Nanobody designs against the putative monooxygenase YdhR from Pseudonocardia

The surface covered by the binder is a patch of the putative monooxygenase YdhR from Pseudonocardia. A helix supplies the target's Phe73, Arg74, Val77 and Leu78; a strand supplies Arg86, Val87, Gln88 and Arg89; and loops add His14, Asp15, Pro80, His81 and Leu85. The patch is therefore greasy in the middle, with several positive charges around it.

The binder is a nanobody, numbered sequentially along the chain shown. All structures and all effects on binding described here come from computation, not from the bench.

Target sequence: MAAMQTFVITFRLHDMTDDGYRALRDELAPAFAELPGLLATVWLADAATGTFGGVHLFTDTGAADAFAESRLFRTVVLCPHLADLRVQRFTVDETTTRRTQPGIRIVPTGAITLWPTAGTRSG

Starting design: QVQLQESGGGLVQAGGSLRLSCAASGSIFRINFMGWYRQAPGKQRELLASIFGDGDIEYADSVKDRFTISRDNAKNTVYLQINSLKPEDTAVYYCNSGIQTGPNSMDIYWGQGTQVTVSS

Structure prediction before any mutation:
């Protein structure tokens, strides 16, 4: 069984307004949500430096490889509005990651829970 | 230090052709893709053509019948043949590339651009 993978993708904006980037995120988010084997995406923002990005967690190397060859990925990396774009890929340390997920659950707005625990928090 | 350098631009009469080159140099683990863009004064930069490591090639509709992308993997170089040039094709032409310097990370590098000027 191949290990879980994550991509950290960061960039700055070029010739694109904040509203333009919001529109881009609204277009991309459903496409990311439909990726086979995507477990979670955390979208990053640092308005002070104008740095943005995402952390994208995949169930295994197969799903990660498929994402890296996908039209979605190609659209992102070819976009002329995403400057200084960097893609980093990591194998997830699943044991340590599981130990640091104390059952965080987002309710009632819908939740992403990487690792269910015996205890749950109501929100 | 990874660098991209475009060449092959210049002045050409309408109906003419040019072959643009983009060479990647430096410590390269893998080239994931290379792309060609152009930017006319006062306009936004537009994607013209791309080629990925698996050989997949795509073109913008505006140029697909006149432009051809190709590559020489031994030289880490991509070419853009631009034919039947029109004054509207006048722009600075840029290449970019997604390049890994190690197995687990990719950065996007841009060349400095090469001017193409098409006279009527």
């Amino acid at each position: 069984m191949a290990a879980m993978q994550t991509f950290v993708i960061t960039f700055r904006l070029h010739d694109m307004t904040d509203d333009g980037y919001r529109a881009l995120r609204d277009e991309l988010a459903p496409a990311f949500a439909e990726l086979p084997g995507l477990l979670a995406t955390v979208w990053l923002a640092d308005a002070a430096t104008g740095t943005f990005g995402g952390v994208h967690l995949f169930t295994d190397t197969g799903a990660a490889d498929a994402f890296a060859e996908s039209r979605l990925f190609r659209t992102v990396v070819l976009c002329p509005h995403l400057a200084d774009l960097r893609v980093q890929r990591f194998t997830v340390d699943e044991t340590t990651t599981r130990r640091t997920q104390p059952g965080i659950r987002i309710v009632p707005t819908g939740a992403i829970t990487l690792w269910p625990t015996a205890g749950t928090r109501s929100g | 230090q990874v660098q991209l350098q475009e060449s092959g631009g210049g002045l050409v009469q309408a109906g003419g052709s040019l072959r643009l080159s983009c060479a990647a140099s430096g410590s390269i683990f893998r080239i994931n893709f290379m792309g060609w863009y152009r930017q006319a004064p006062g306009k936004q930069r537009e994607l013209l053509a791309s080629i990925f490591g698996d050989g997949d090639i795509e073109y913008a509709d505006s140029v697909k019948d006149r432009f051809t992308i190709s590559r020489d993997n031994a030289k880490n170089t991509v070419y853009l043949q631009i034919n039947s040039l029109k004054p509207e094709d006048t722009a600075v032409y840029y290449c970019n590339s997604g390049i890994q310097t190690g197995p687990n990370s990719m950065d996007i590098y841009w060349g400095q651009g090469t001017q193409v000027t098409v006279s009527s």

In the starting design, the binder's Phe33 (CDR1), Ser50 and Phe52 (both CDR2) rest on the helix. Asp54 and Asp56 form salt bridges with the target's Arg74, and Glu58 forms one with Arg71. In CDR3, the backbones of Asn104, Met106 and Ile108 hydrogen-bond to those of the target's Arg89, Val87 and Leu85, while Asp107 forms a salt bridge with Arg86. This is the first best design so far.

1. Design 1 carries the mutations F52L in CDR2 and D107P in CDR3. The modelled interaction gets much weaker, and the starting design is kept. Before the change, the binder's Phe52 lies against the target's Arg74, Val77 and Leu78, and Asp107 pairs with Arg86. Afterwards the model no longer places the binder reliably, so there are no new contacts to read. A likely reason is that leucine gives up the aromatic ring and proline the negative charge, though the two losses cannot be separated.

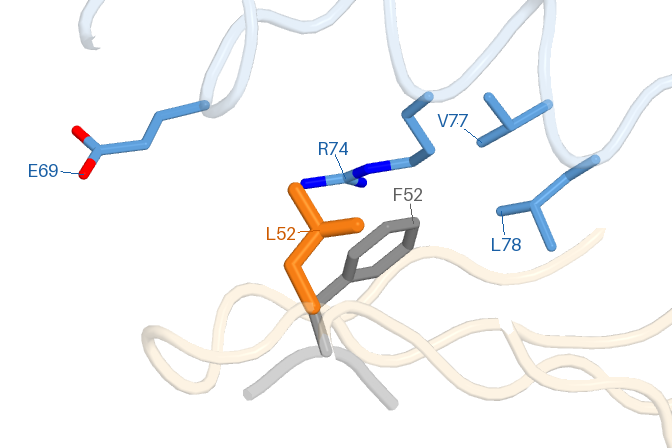
Close-up of F52L, with the old side chain gray, the new one orange, and the target's Glu69, Arg74, Val77 and Leu78 blue. Throughout, dashed lines are the polar contacts of just the one model drawn; a bond that most other predictions lack is treated as absent in the text.

2. Design 2 combines S50N and F52Y in CDR2 with S105G in CDR3. It is predicted to impair binding severely, so the starting design stays in place. There, Ser50 touches the target's Leu78, Phe52 covers Arg74, Val77 and Leu78, and Ser105 sits against Gln88. Again the model offers no trustworthy placement for the changed residues. Asparagine and the tyrosine hydroxyl both add polarity near greasy Val77 and Leu78, which may be part of the problem.

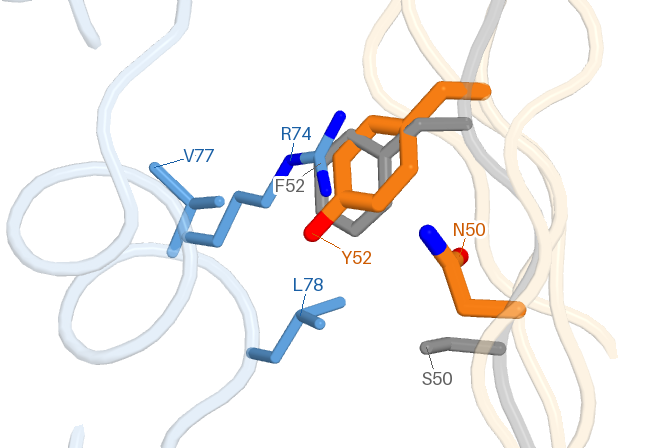
Close-up of F52Y and S50N, with the target's Arg74, Val77 and Leu78.

3. Design 3 pairs F52W in CDR2 with D107R in CDR3. The pair is predicted to improve binding, and this becomes the best design so far. Trp52 rests on the same three target residues as Phe52 did: Arg74, Val77 and Leu78. Arg107 still lies along Arg86, but a salt bridge has been replaced by two like charges close together. Nearby, Asn104 now also leans on Arg89 and Met106 reaches Phe73, while Ser105 loses its firm hold on Gln88. The larger aromatic surface of tryptophan plausibly helps on the helix; the contacts do not explain why arginine is accepted at 107.

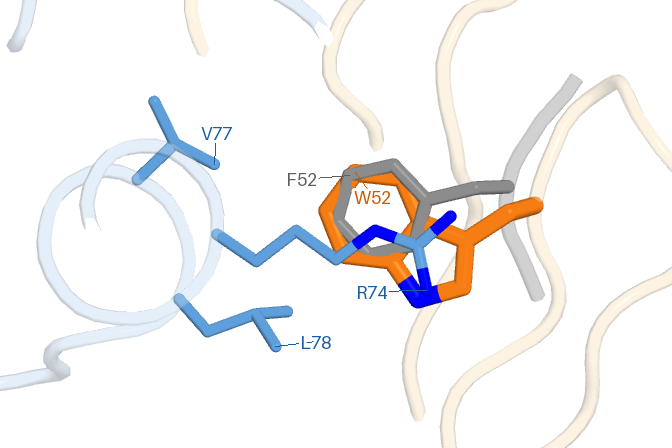
Close-up of F52W, with the target's Arg74, Val77 and Leu78.

4. Design 4 introduces F33W in CDR1 and S105P in CDR3. The modelled interaction gets weaker, and design 3 is carried on. Trp33 keeps the contacts Phe33 had with the target's Val77 and Leu78. Pro105 settles on Gln88, where Ser105 made only slight contact. Around it, however, Asn104 loses its backbone-to-backbone hydrogen bond with Arg89, reaching that backbone with its side chain instead, and Met106 leaves Phe73. The stiffness of proline may disturb the pairing with the target's strand.

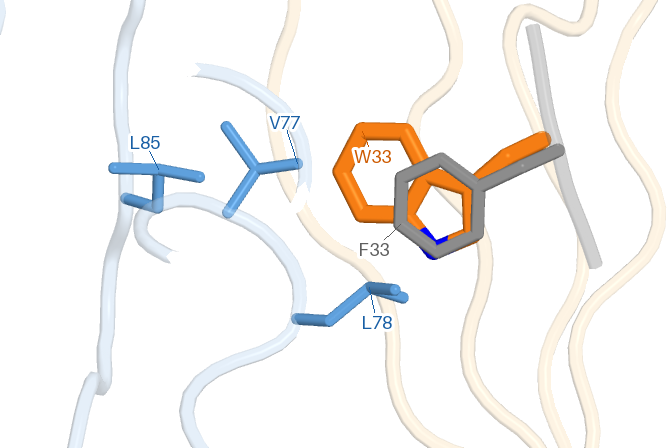
Close-up of F33W, with the target's Val77, Leu78 and Leu85.

5. Design 5 makes E58Q in CDR2 and I108F in CDR3. Binding is predicted to suffer badly, and design 3 remains the best so far. Glu58 had formed salt bridges with the target's Arg71 and Arg74; neutral Gln58 only grazes Leu78. Phe108 keeps the backbone hydrogen bond and the contact with Leu85 that Ile108 had, and adds Val77. Met106, in turn, loses Val77. Phenylalanine may simply be too bulky here, crowding out its neighbour.

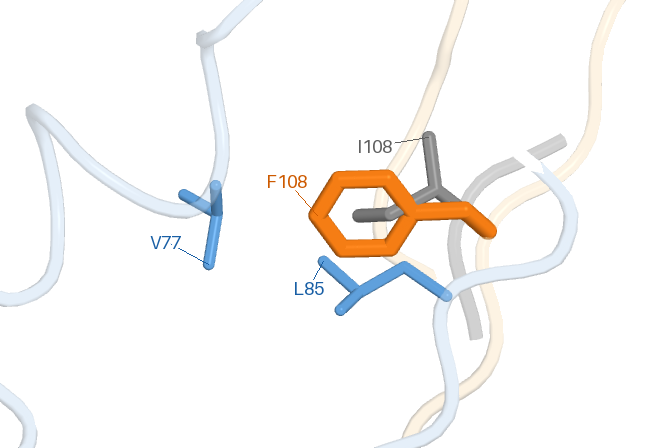
Close-up of I108F, with the target's Val77 and Leu85.

6. Design 6 changes three residues facing the helix: F33R, S50M and W52D. The modelled interaction becomes far weaker, and design 3 is retained. In that design Phe33 rests on the target's Val77 and Leu78, Ser50 on Leu78, and Trp52 on Arg74, Val77 and Leu78. The model cannot settle on a position for the variant, so its contacts are unknown. Two charged side chains replacing aromatic ones would be expected to sit poorly against valine and leucine.

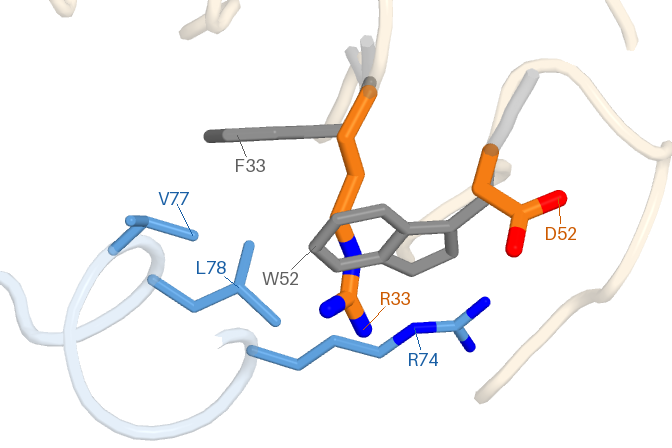
Close-up of F33R and W52D, the variant laid onto the earlier design's pose, with the target's Arg74, Val77 and Leu78.

7. Design 7 holds W52K, R107D and I108L. It is predicted to impair binding by a wide margin, which leaves design 3 as the reference. Lys52 forms a salt bridge with the target's Glu69 but gives up Val77 and Leu78, and Asp54 loses its salt bridge with Arg74. Asp107 regains a salt bridge with Arg86, and Leu108 repeats the contacts of Ile108 with Leu85. The likeliest weakness is lysine, which trades greasy cover for a positive charge beside Arg74.

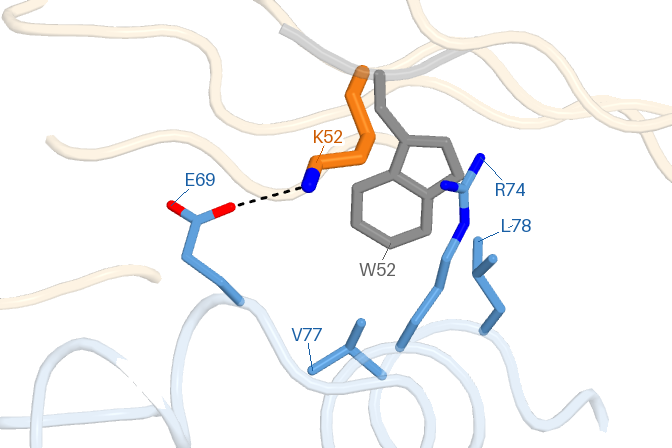
Close-up of W52K, with the target's Glu69, Arg74, Val77 and Leu78.

8. Design 8 brings together D54S, M106W and R107H. The result is a much weaker modelled interaction, and design 3 stays the best so far. Ser54 has only a faint contact with the target's Arg74 in place of a salt bridge. Trp106 keeps everything Met106 had: Phe73, Val77, Val87 and the backbone hydrogen bond to Val87. His107 gains a hydrogen bond to Arg86. Asn104 no longer leans on Arg89, but Ser105 now rests on Gln88. These contacts do not account for so large a drop.

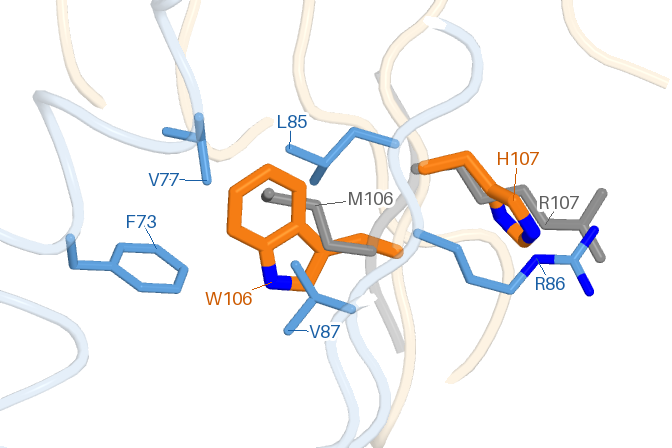
Close-up of M106W and R107H, with the target's Phe73, Val77, Leu85, Arg86 and Val87.

9. Design 9 alters CDR2 alone, through W52H, D54S and E58Q. The modelled interaction weakens, and design 3 is kept. His52 holds on to the target's Arg74 but loses Val77 and Leu78. Ser54 and Gln58 make only passing contact where Asp54 had a salt bridge with Arg74 and Glu58 had salt bridges with Arg71 and Arg74. Histidine is smaller and more polar than tryptophan, so it probably covers the greasy part of the helix less well.

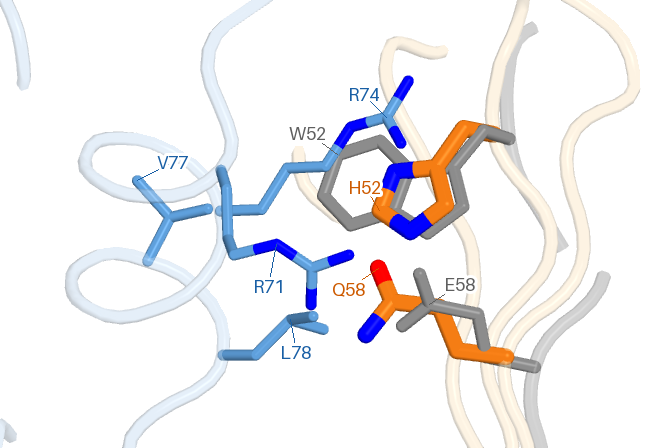
Close-up of W52H and E58Q, with the target's Arg71, Arg74, Val77 and Leu78.

10. Design 10 joins W52V to N104D in CDR3. Predicted binding falls sharply, and design 3 goes forward unchanged. Val52 touches only the target's Arg74, without the Val77 and Leu78 contacts of Trp52, and Asp54 loses its salt bridge with Arg74. Asp104 preserves the backbone pairing with Arg89 and adds a hydrogen bond from its backbone to Gln88, but no longer leans on Arg89. Valine is greasy enough for this site but probably too small to fill it.

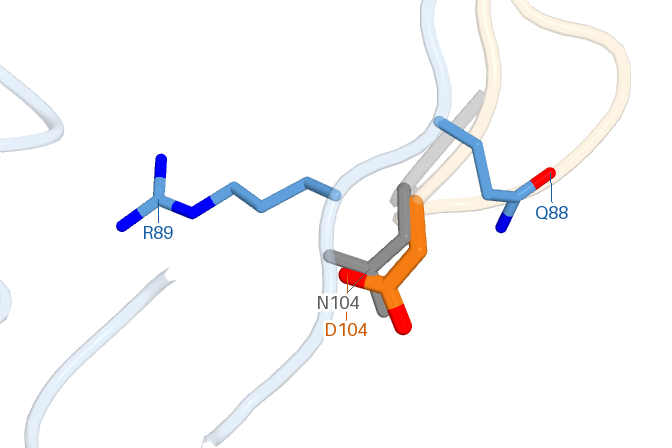
Close-up of N104D, with the target's Gln88 and Arg89.

11. Design 11 tests D54S together with S105R. Predicted binding is essentially unchanged, so design 3 keeps its place. Ser54 loses the salt bridge with the target's Arg74 and only brushes against it. Arg105, like Ser105 before it, has just a light contact with Val87 and Gln88. The binder's Asp56 still offers a negative charge to Arg74, which may be why the loss at 54 costs so little.

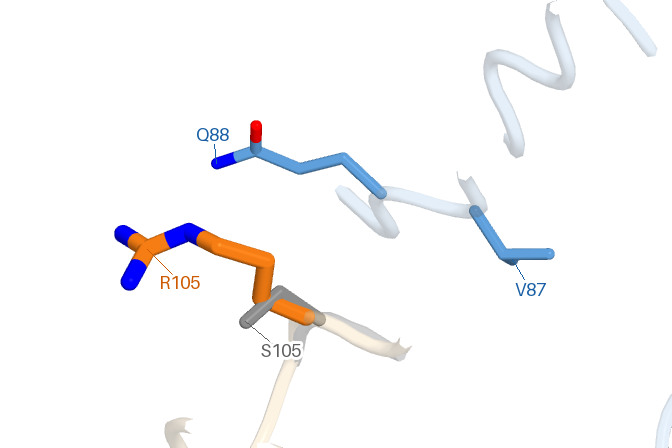
Close-up of S105R, with the target's Val87 and Gln88.

12. Design 12 includes E58S, S105D and I108V. The modelled interaction gets stronger, and this is now the best design so far. Ser58 has no lasting contact with the target, so the salt bridges of Glu58 with Arg71 and Arg74 are gone. Asp105 forms a new salt bridge with Arg86. Val108 keeps both the backbone hydrogen bond to Leu85 and the contact with its side chain, while Met106 gives up Phe73. The new negative charge facing Arg86 is a plausible source of the gain, but nothing here isolates it from the other two changes.

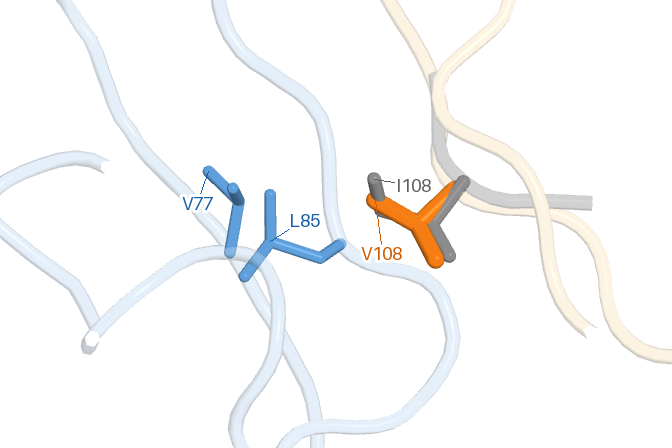
Close-up of I108V, with the target's Val77 and Leu85.

13. Design 13 has the mutations D54E and D105G. It is predicted to impair binding, and design 12 remains the reference. Glu54 finds no stable partner on the target, although it keeps the charge that let Asp54 pair with Arg74. Gly105 loses the salt bridge with Arg86 and merely touches Val87, and Asn104 lets go of Arg89 altogether. Glycine has no side chain to answer Arg86, and that is a reasonable suspect.

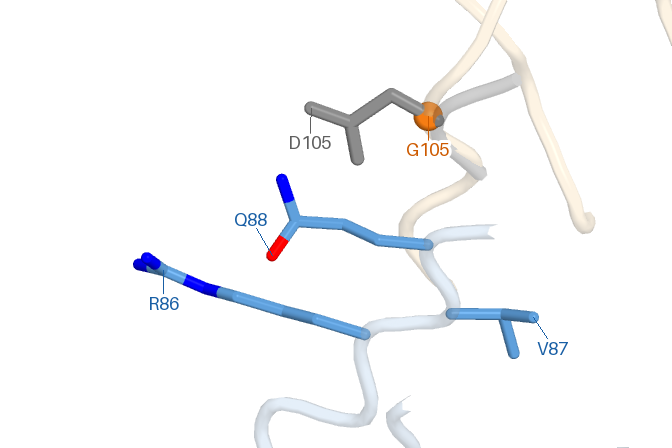
Close-up of D105G, with the target's Arg86, Val87 and Gln88.

14. Design 14 contains D54Y, N96L and D105E. The modelled interaction is weaker than in design 12, which is kept. Tyr54 has no steady contact with the target, whereas Asp54 had a salt bridge with Arg74. Leu96, at the start of CDR3, gains a contact with Leu78. Glu105 maintains the salt bridge with Arg86 and also touches Gln88, but Asn104 no longer leans on Arg89. With gains and losses mixed, the contacts do not single out a cause.

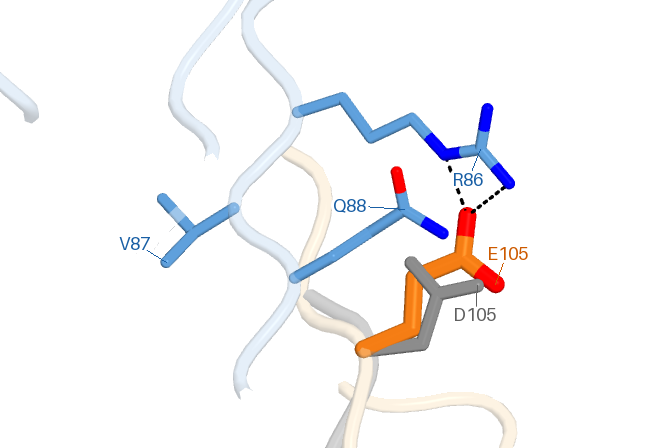
Close-up of D105E, with the target's Arg86, Val87 and Gln88.

15. Design 15 shortens two CDR2 side chains, with S50G and W52N. Binding is predicted to be far poorer, and design 12 stays the best so far. Gly50 loses the target's Leu78, and Asn52 retains only a weak touch on Arg74. The damage spreads: Leu47 leaves Leu78, and both Asp54 and Asp56 lose their salt bridges with Arg74. A small polar asparagine is unlikely to replace the broad greasy cover of tryptophan.

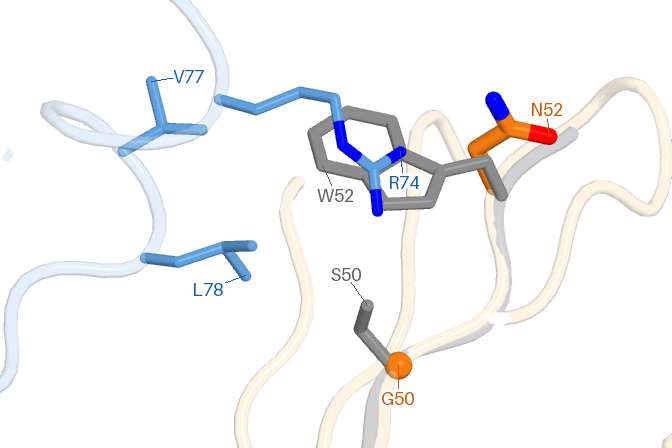
Close-up of W52N and S50G, with the target's Arg74, Val77 and Leu78.

16. Design 16 puts in D56N, N104I and D105N. The modelled interaction weakens, leaving design 12 in place. Asn56 still hydrogen-bonds to the target's Arg74, but without a salt bridge. Ile104 keeps the backbone pairing with Arg89 and shifts its side chain onto Phe90. Asn105 hydrogen-bonds to Gln88 instead of forming a salt bridge with Arg86. Two negative charges facing arginines become neutral, which probably contributes to the loss.

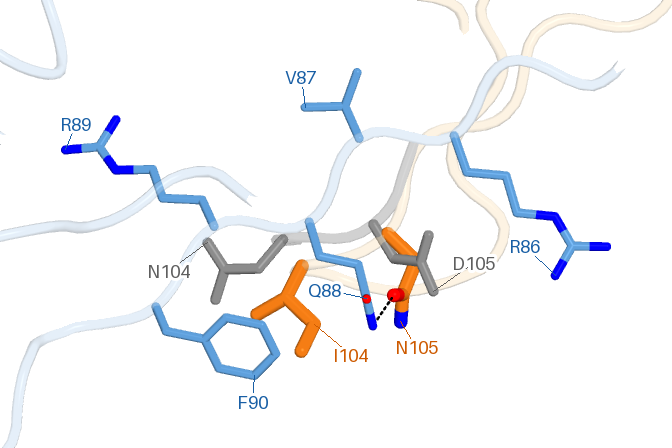
Close-up of N104I and D105N, with the target's Arg86, Val87, Gln88, Arg89 and Phe90.

17. Design 17 trims the surface facing the helix, with F33I and S50A. It is predicted to impair binding, and design 12 is carried on. Ile33 touches the target's Leu78 but not Val77, which Phe33 also covered. Ala50 stays on Leu78 as Ser50 did, and Trp52 loses Val77. Isoleucine is greasy but smaller than phenylalanine, so Val77 is probably left less well covered.

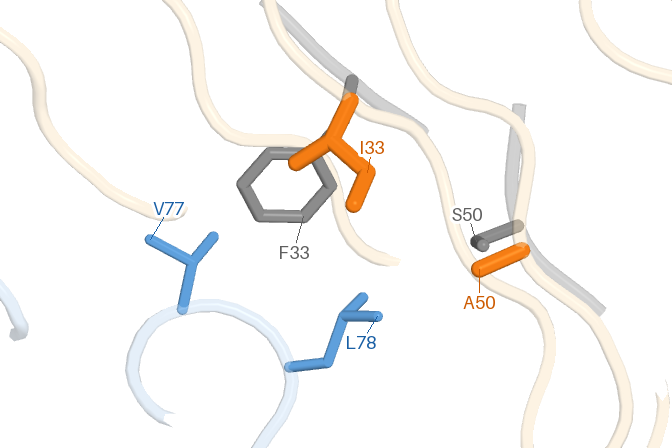
Close-up of F33I and S50A, with the target's Val77 and Leu78.

18. Design 18 applies S50E, D54E and R107Y. The modelled interaction is about as strong as before, and design 12 is not replaced. Glu50 still lies against the target's Leu78, and Glu54 keeps the salt bridge with Arg74. Tyr107 stays on Arg86 and hydrogen-bonds to it, where Arg107 had placed a like charge. Keeping the negative charge at 54 may help this triple change go through without a predicted loss.

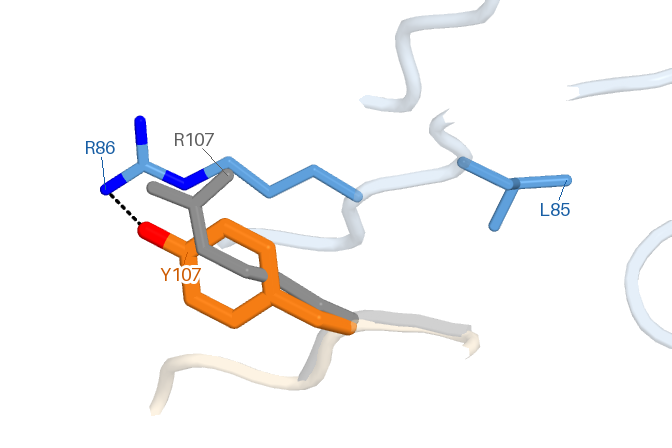
Close-up of R107Y, with the target's Leu85 and Arg86.

The best design overall is design 12. It differs from the starting design by F52W, E58S, S105D, D107R and I108V, and its predicted binding is far better than the starting design's.

Final design: QVQLQESGGGLVQAGGSLRLSCAASGSIFRINFMGWYRQAPGKQRELLASIWGDGDISYADSVKDRFTISRDNAKNTVYLQINSLKPEDTAVYYCNSGIQTGPNDMRVYWGQGTQVTVSS

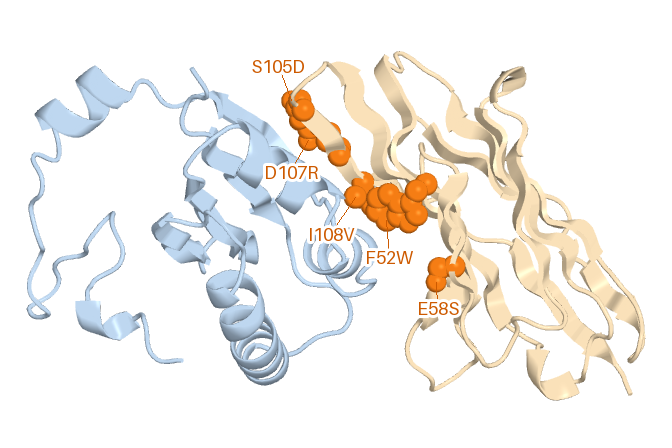
The whole final complex, with the target pale blue, the binder pale orange, and the side chains that differ from the start shown as orange spheres.

What this target wants, as far as the predictions go, is a broad aromatic cover over the helix. Tryptophan at binder position 52, spanning the target's Arg74, Val77 and Leu78, is the favored choice; every design with leucine, tyrosine, aspartate, lysine, histidine, valine or asparagine there does worse, though always alongside other mutations. Phenylalanine at 33 is likewise favored over tryptophan, arginine and isoleucine. Position 50 is more open, since glutamate appears in a design that holds level.

Around that core, the predictions favor negative charge facing the target's arginines. Aspartate at 105 answers Arg86, and aspartate at 56 answers Arg74. Position 54 is more forgiving: serine and glutamate each occur in a design with no predicted loss. Glutamate at 58 is dispensable, at least when the other changes of design 12 come with it.

CDR3 also needs its backbone pairing with the target's strand, through positions 104, 106 and 108. Valine at 108 suits Leu85, while the designs with phenylalanine or leucine there fare much worse. Methionine at 106 is best left alone, as the one design with tryptophan there drops sharply. Position 107 remains a puzzle: arginine is kept despite lying near Arg86, and tyrosine looks equally acceptable.

The things to avoid are small or charged residues at 52, an arginine at 33, and proline or glycine at 105, with the caution that none of these was tested alone.